# Fitting a nanobody to a bacterial relaxase domain protein

The surface covered by this nanobody consisted of several loops, a little strand and one side of a helix, mixing charged side chains with exposed backbone. It belonged to a bacterial relaxase/mobilization nuclease domain-containing protein.

Target sequence: MATTKIFSISADDLAALNYIANPDKTDNGRLIITEGCSSDPLQASHDFAEIRKHGTDKSSVLAQHFIVCFKPGEITPERALQLGQEICEHFLKGEYQYFMTCYIDKNHTHLHVVFNKTNCIDGRTF

Starting nanobody: QVQLQESGGGLVQAGDSLRLSCAASGRTFSIAGTGWFRQAPGKEREFVAGIRRHGNNTHYADFVKGRFTISRDNVKNTVYLQMNSLKPEDTAVYYCAAKRRFGLLDRIEEYDYWGQGTQVTVSS

Folding the sequences together gives this model.
Amino acid sequence: MATTKIFSISADDLAALNYIANPDKTDNGRLIITEGCSSDPLQASHDFAEIRKHGTDKSSVLAQHFIVCFKPGEITPERALQLGQEICEHFLKGEYQYFMTCYIDKNHTHLHVVFNKTNCIDGRTF
Amino acid sequence: QVQLQESGGGLVQAGDSLRLSCAASGRTFSIAGTGWFRQAPGKEREFVAGIRRHGNNTHYADFVKGRFTISRDNVKNTVYLQMNSLKPEDTAVYYCAAKRRFGLLDRIEEYDYWGQGTQVTVSS
């Protein structure tokens, strides 16, 4: 059974992006899918900040971090990423930038999604 | 609101090159992607090439791969279509279009804003 968690990122979205893009856990960066931003974490943080400049909200929140955990052997990394894209399409509706990775450490397959707080269409906060 | 203006069309000979430009104005920060479509007389409008505003993603229709290159200048809010080795069958009105939502670049129904088109005519 997959489990999910979501939490806000307020201090350092670049640190979060670097964390989820760890080459040791993402097959040297192979297991990365992005929407509306670069697959390089530094550039992705700039892409997020560009959109936040046009946002309507002064909240200290920068982004959201969404995690899906699978049991060992439950799903392949490639299928997990495909499922993650489907989840994000349903959840974010093509209106938010996101950076998604799949971790393949020895015990569990995880999806990590960091998505921008600011809606690209109208500037509202998530 | 986004407004799109194409330029660079014209009459050329088979084998020639043209560079089309699509200048965007208005709320350009909200553009997720830009595409080129074309419509020959009596045919449906078809996808040619697309490019995302951010990231490293371009997509080309099979019939133009290797001959056409799409590029962008986000400072000028302009997208270009370099068309090389033109053939008479490339004759069409070329339309620039922009989409607000992320998603596939080749889905015509996902494009929200359209330019008025620029004629490209390739004689043999």

All structures and changes in binding were computed predictions, and none was checked by experiment. Residues are numbered sequentially along each chain, not by an antibody scheme.

Initially, the binder's three binding loops all reached the target. F29 in CDR1 lay against target H54, while the binder's own H54, in CDR2, met target G36 and D47. CDR3 supplied R100, R101 and F102. Each candidate was made from, and compared with, the best binder so far, called the reference.

## G to R at 55, R to W at 101, F to L at 102

The first candidate combined G to R at position 55, R to W at position 101 and F to L at position 102, and ranked far lower. In the reference, R101 formed a salt bridge with target E95, and F102 nestled among target E35, G36, G94, Y96, Q97 and C120. The candidate could not be placed reliably, and no single swap could be blamed.

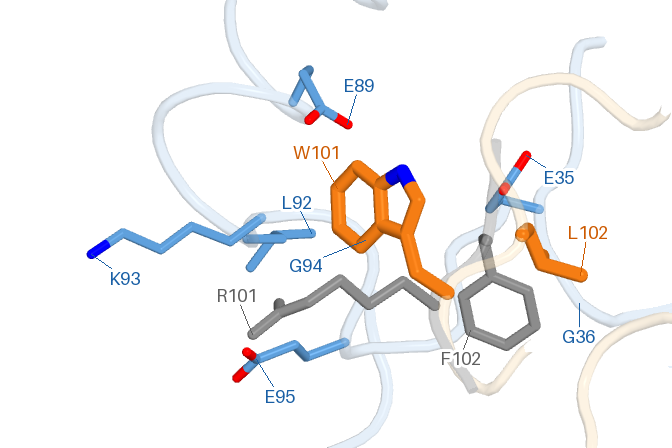
Swaps F102L and R101W, overlaid on the earlier pose near target E35, G94 and E95, with old side chains gray, new ones orange and target residues blue. The close-ups each come from a single predicted structure, whose polar contacts are dashed; the text follows the consensus of the predictions, so the two can differ.

## G to L at 103

With G to L at position 103, predicted affinity fell. Glycine had only grazed target E35, whereas leucine rested on target G94. The added contact may not have repaid the loss of glycine's backbone freedom.

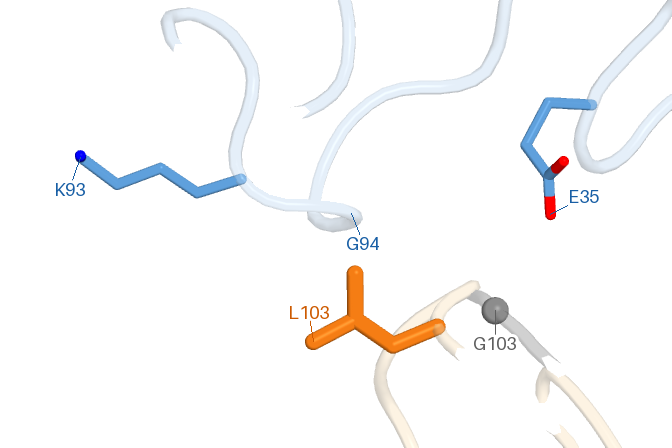
G103L beside target E35, K93 and G94.

## N to D at 56

Swapping N to D at position 56 improved the modelled interface. Asparagine had no stable partner, but aspartate made hydrogen bonds to target S39, including its backbone, probably because a carboxylate is a stronger acceptor than an amide. This candidate became the reference.

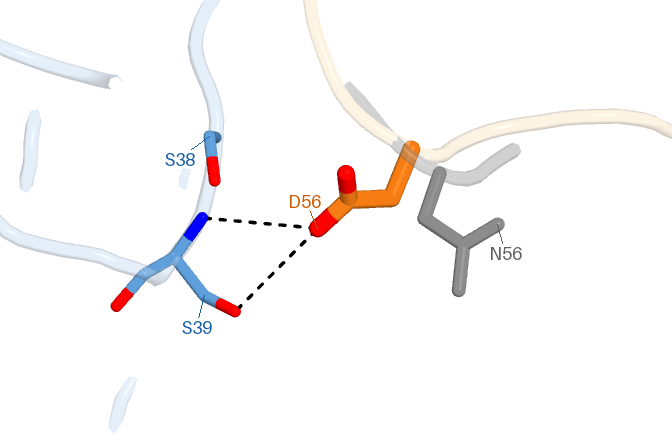
N56D beside target S38 and S39.

## D to L at 56

The calculation disfavored D to L at position 56. A leucine side chain cannot form hydrogen bonds, and both links to target S39 disappeared. A contact gained between binder H54 and target G36 did not compensate, so D56 stayed.

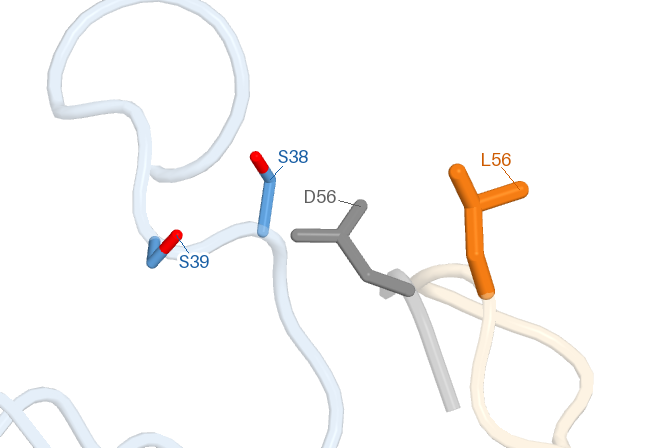
D56L beside target S38 and S39.

## S to R at 30, R to K at 52, D to N at 112

Together, S to R at position 30, R to K at position 52 and D to N at position 112 ranked higher, and all were carried forward. K52 preserved the salt bridge to target E35, while R30 and N112 had no consistent partner. Binder R100 gained a hydrogen bond to the backbone of target I121, but D56 lost its bonds to target S39 in this model. These mixed changes did not clearly explain the gain or single out one swap.

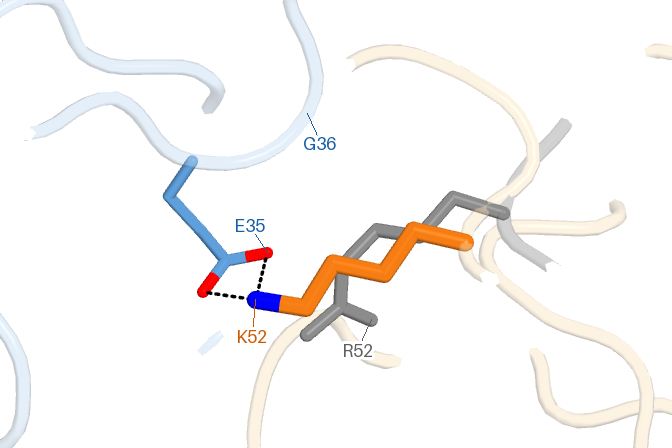
R52K beside target E35 and G36.

## R to I at 101

Predicted affinity fell steeply with R to I at position 101. Arginine had paired with target E95 and hydrogen-bonded to the backbone of target K93; isoleucine retained only the contact with target I121. The site appeared to need arginine's reach and charged tip.

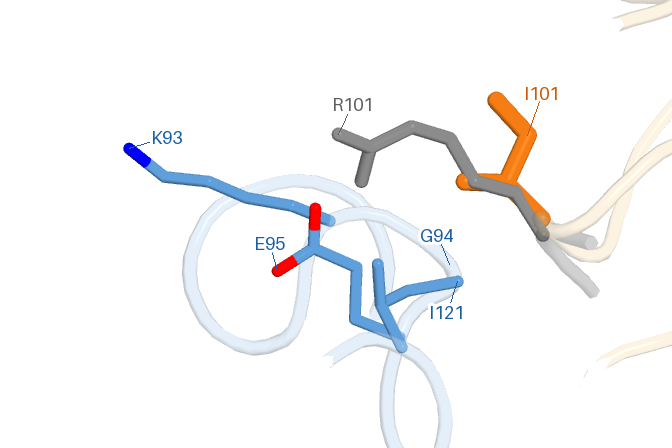
R101I among target K93, E95 and I121.

## F to E at 102

F to E at position 102 was predicted to be severely damaging. The ring had fitted between several target loops, with its backbone hydrogen-bonded to that of target G94. Glutamate yielded no dependable binding geometry, plausibly because it removed the ring and brought negative charge near target E35.

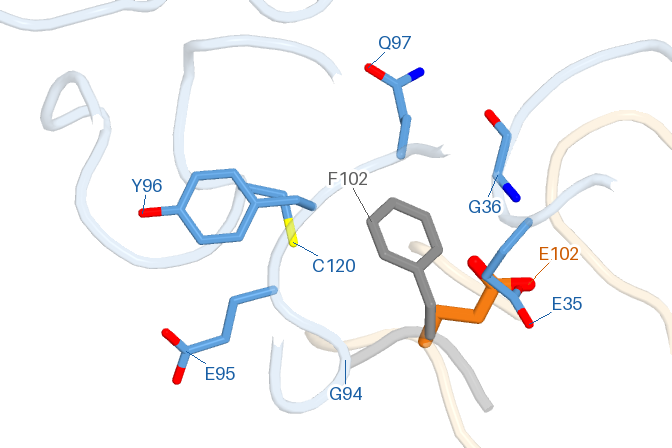
F102E overlaid on the earlier pose near target E35, G94 and Y96.

## R to K at 101, F to W at 102, G to K at 103

A candidate carrying R to K at position 101, F to W at position 102 and G to K at position 103 ranked far lower. Although 101 stayed positive and 102 aromatic, no convincing complex emerged. Added bulk near target E35 and G94 was one possible cause, but the swaps could not be separated.

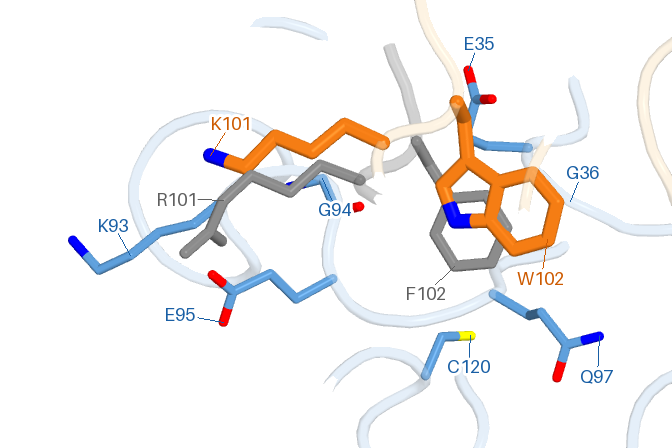
F102W and R101K near target E35, K93 and E95.

## F to L at 29, G to R at 55, F to Y at 102

The combination of F to L at position 29, G to R at position 55 and F to Y at position 102 was strongly disfavored. It altered the ring against target H54, the glycine beside target C37 and S38, and the central CDR3 ring at once. The binder's placement was too uncertain to show which mattered.

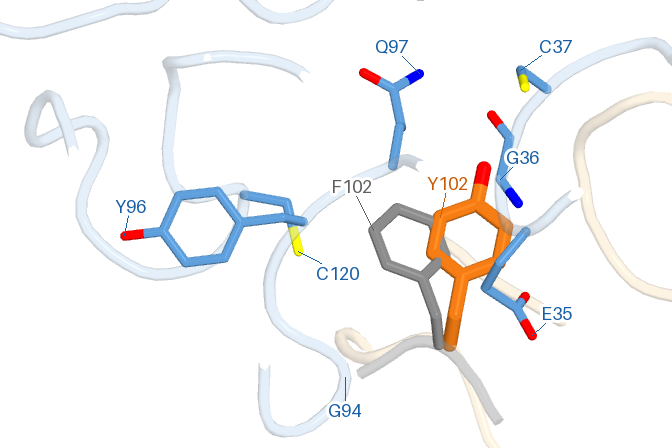
F102Y overlaid on the earlier pose near target G36, Y96 and Q97.

## F to H at 102

The modelled interface deteriorated sharply with F to H at position 102, leaving no trustworthy arrangement of the chains. Histidine is smaller and more polar than phenylalanine, and probably filled the space beside target Y96 and C120 poorly.

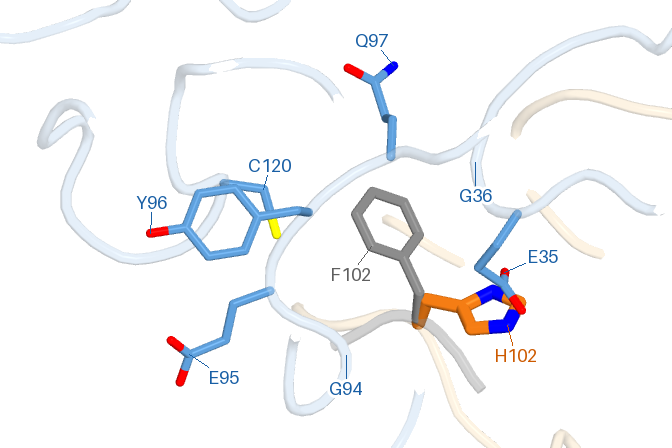
F102H overlaid on the earlier pose near target G94, Y96 and C120.

## H to Y at 54

Predicted affinity rose with H to Y at position 54 of the binder. Histidine had touched target C37 and hydrogen-bonded to target D47. Tyrosine gave up that bond but spread across target G36, D47, E50 and I51, suggesting that broader coverage of the helix was worth more. The backbone of binder G103 also gained a hydrogen bond to target E35. Y54 joined the reference.

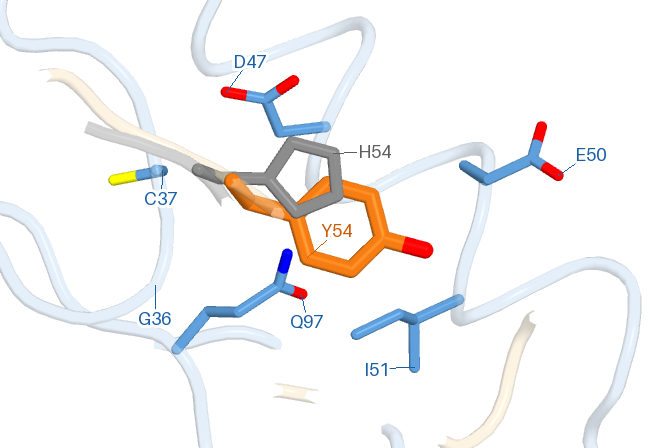
H54Y beside target G36, D47, E50 and I51.

## F to Y at 102

On its own, F to Y at position 102 ranked far lower. Tyrosine kept most ring contacts and the backbone bond to target G94, but no longer touched target E35, and binder R100 lost its hydrogen bond to target I121. These modest changes only partly explained the penalty; the site may have had little room for a hydroxyl group.

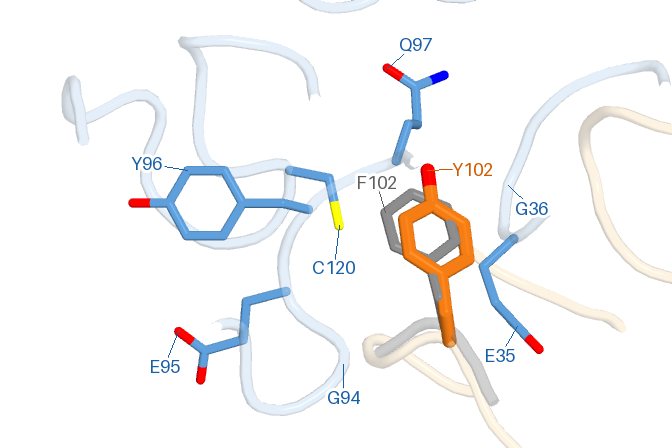
F102Y among target E35, G94, Q97 and C120.

## G to P at 55, R to E at 100, R to G at 101

G to P at position 55, R to E at position 100 and R to G at position 101 were jointly predicted to be very damaging. The arginines that had held target I121, K93 and E95 were gone, and the binder found no well-defined position. Losing R101 might have sufficed, given the isoleucine result, though proline could also have distorted CDR2.

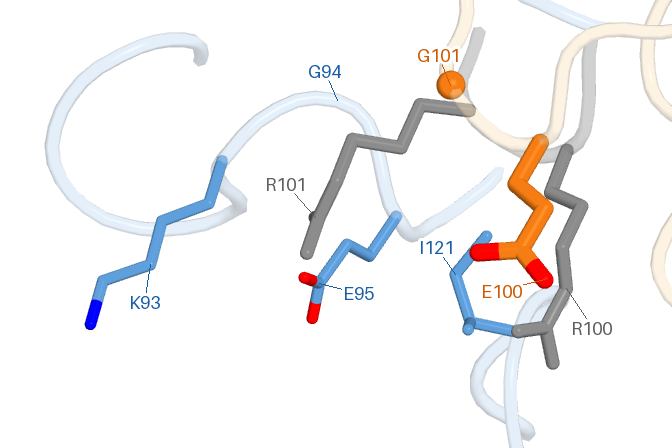
R101G and R100E near target K93, E95 and I121.

## Y to H at 54, D to V at 56, R to D at 100

With Y to H at position 54, D to V at position 56 and R to D at position 100, the modelled interface deteriorated greatly. Histidine regained its bond to target D47 but lost target E50 and I51. Valine removed the bonds to target S39, present again in the reference, and D100 touched target I121 without bonding to it. Binder R101 and G103 also lost hydrogen bonds, suggesting that the disturbance spread along CDR3.

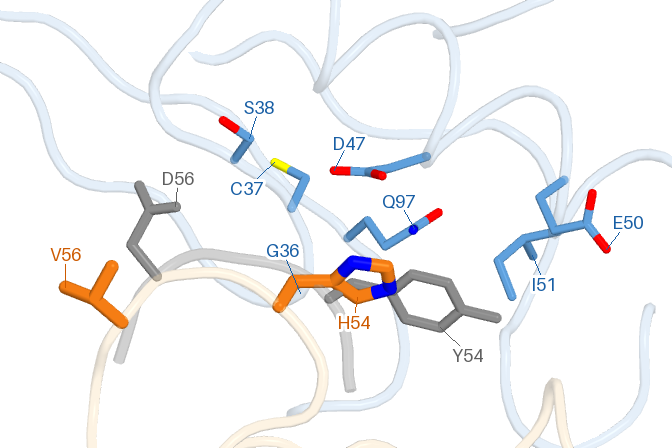
Y54H and D56V near target S38, D47, E50 and I51.

## G to F at 55

The calculation strongly disfavored G to F at position 55. Glycine had just brushed target C37, S38 and D47. Phenylalanine pressed against the first two, while binder Y54 lost contact with target E50, as though the bulky ring had displaced the loop.

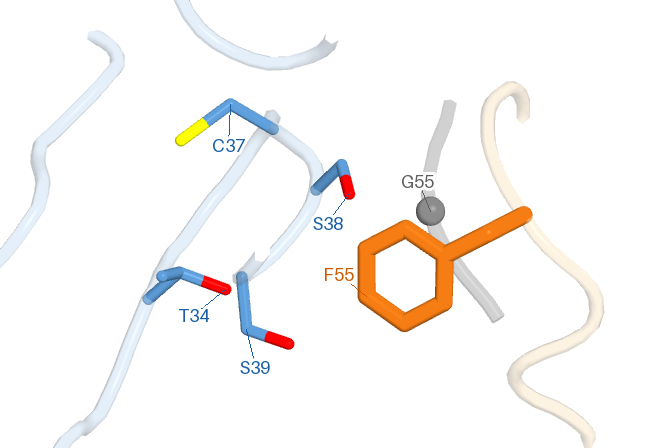
G55F near target C37 and S38, with the old binder overlaid on the new pose.

## F to M at 102

F to M at position 102 caused a large fall in predicted affinity, and the complex could not be modelled with confidence. Hydrophobicity alone seemed insufficient: a flexible chain probably could not replace the flat ring between target G36 and Y96.

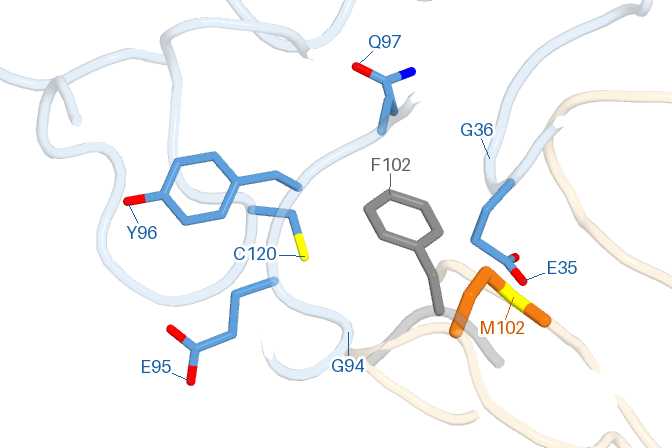
F102M overlaid on the earlier pose near target G36, Y96 and C120.

## F to Y at 29, D to T at 56, G to R at 103

Combining F to Y at position 29, D to T at position 56 and G to R at position 103 gave a candidate that ranked lower. Y29 still lay against target H54, and R103 gained a salt bridge to target E89 and a hydrogen bond to the backbone of target K93. However, the bonds from 56 to target S39 and from 103 to target E35 vanished, and these losses may have outweighed the gains.

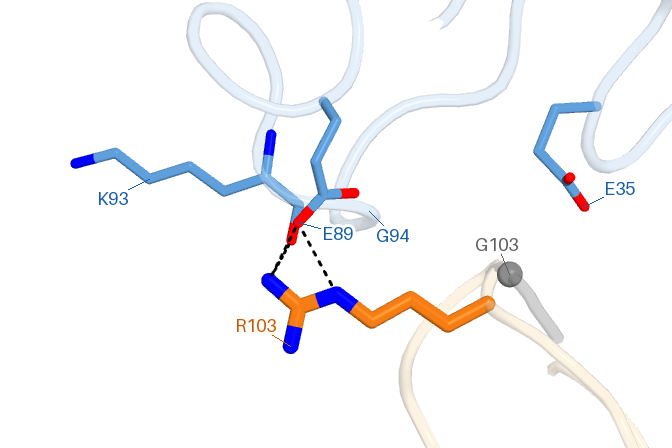
G103R among target E35, E89 and K93.

## Y to N at 54, R to K at 100, F to I at 102

Y to N at position 54, R to K at position 100 and F to I at position 102 were heavily disfavored as a set, and gave no credible docking. Losing the rings against both the target's helix and its loops was a likely cause, although no swap was isolated.

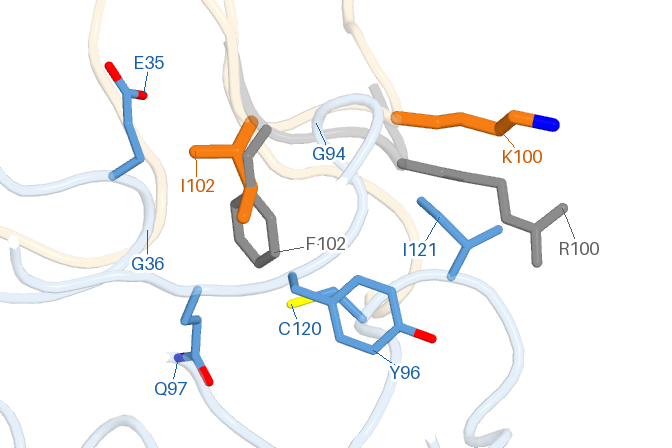
F102I and R100K near target G94, Y96, C120 and I121.

## The final design and what the target wants

The best design came from the H to Y swap at position 54, and also carried R30, K52, D56 and N112. It ranked far higher than the start, with a confidently predicted interface in which R30 also hydrogen-bonded to the backbone of target I121.

Final nanobody: QVQLQESGGGLVQAGDSLRLSCAASGRTFRIAGTGWFRQAPGKEREFVAGIKRYGDNTHYADFVKGRFTISRDNVKNTVYLQMNSLKPEDTAVYYCAAKRRFGLLDRIEEYNYWGQGTQVTVSS

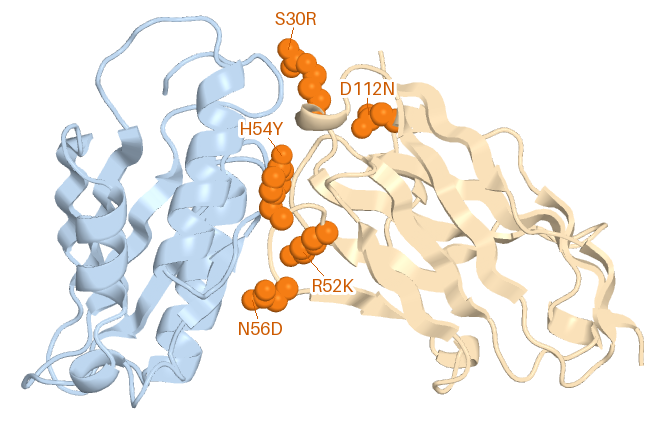
The final complex, with the target pale blue, the binder pale orange and side chains that differ from the start as orange spheres.

The predictions favored a CDR3 built around F102, wedged between the target's loops, and R101, reaching target E95 and the K93 backbone. Every candidate that altered either ranked far lower, even with just a hydroxyl added to the ring. In CDR2, they favored a broad aromatic side chain, tyrosine, at 54 against the helix, and aspartate at 56 to accept hydrogen bonds from target S39.

Supporting contacts came from a ring at 29 on target H54, a positive residue at 52 opposite target E35, and R100 on target I121, although none of these positions was varied alone. The calculations argued against a hydrophobic residue at 56 and against bulky replacements for G55 and G103, where glycine was favored even when a larger side chain made new contacts.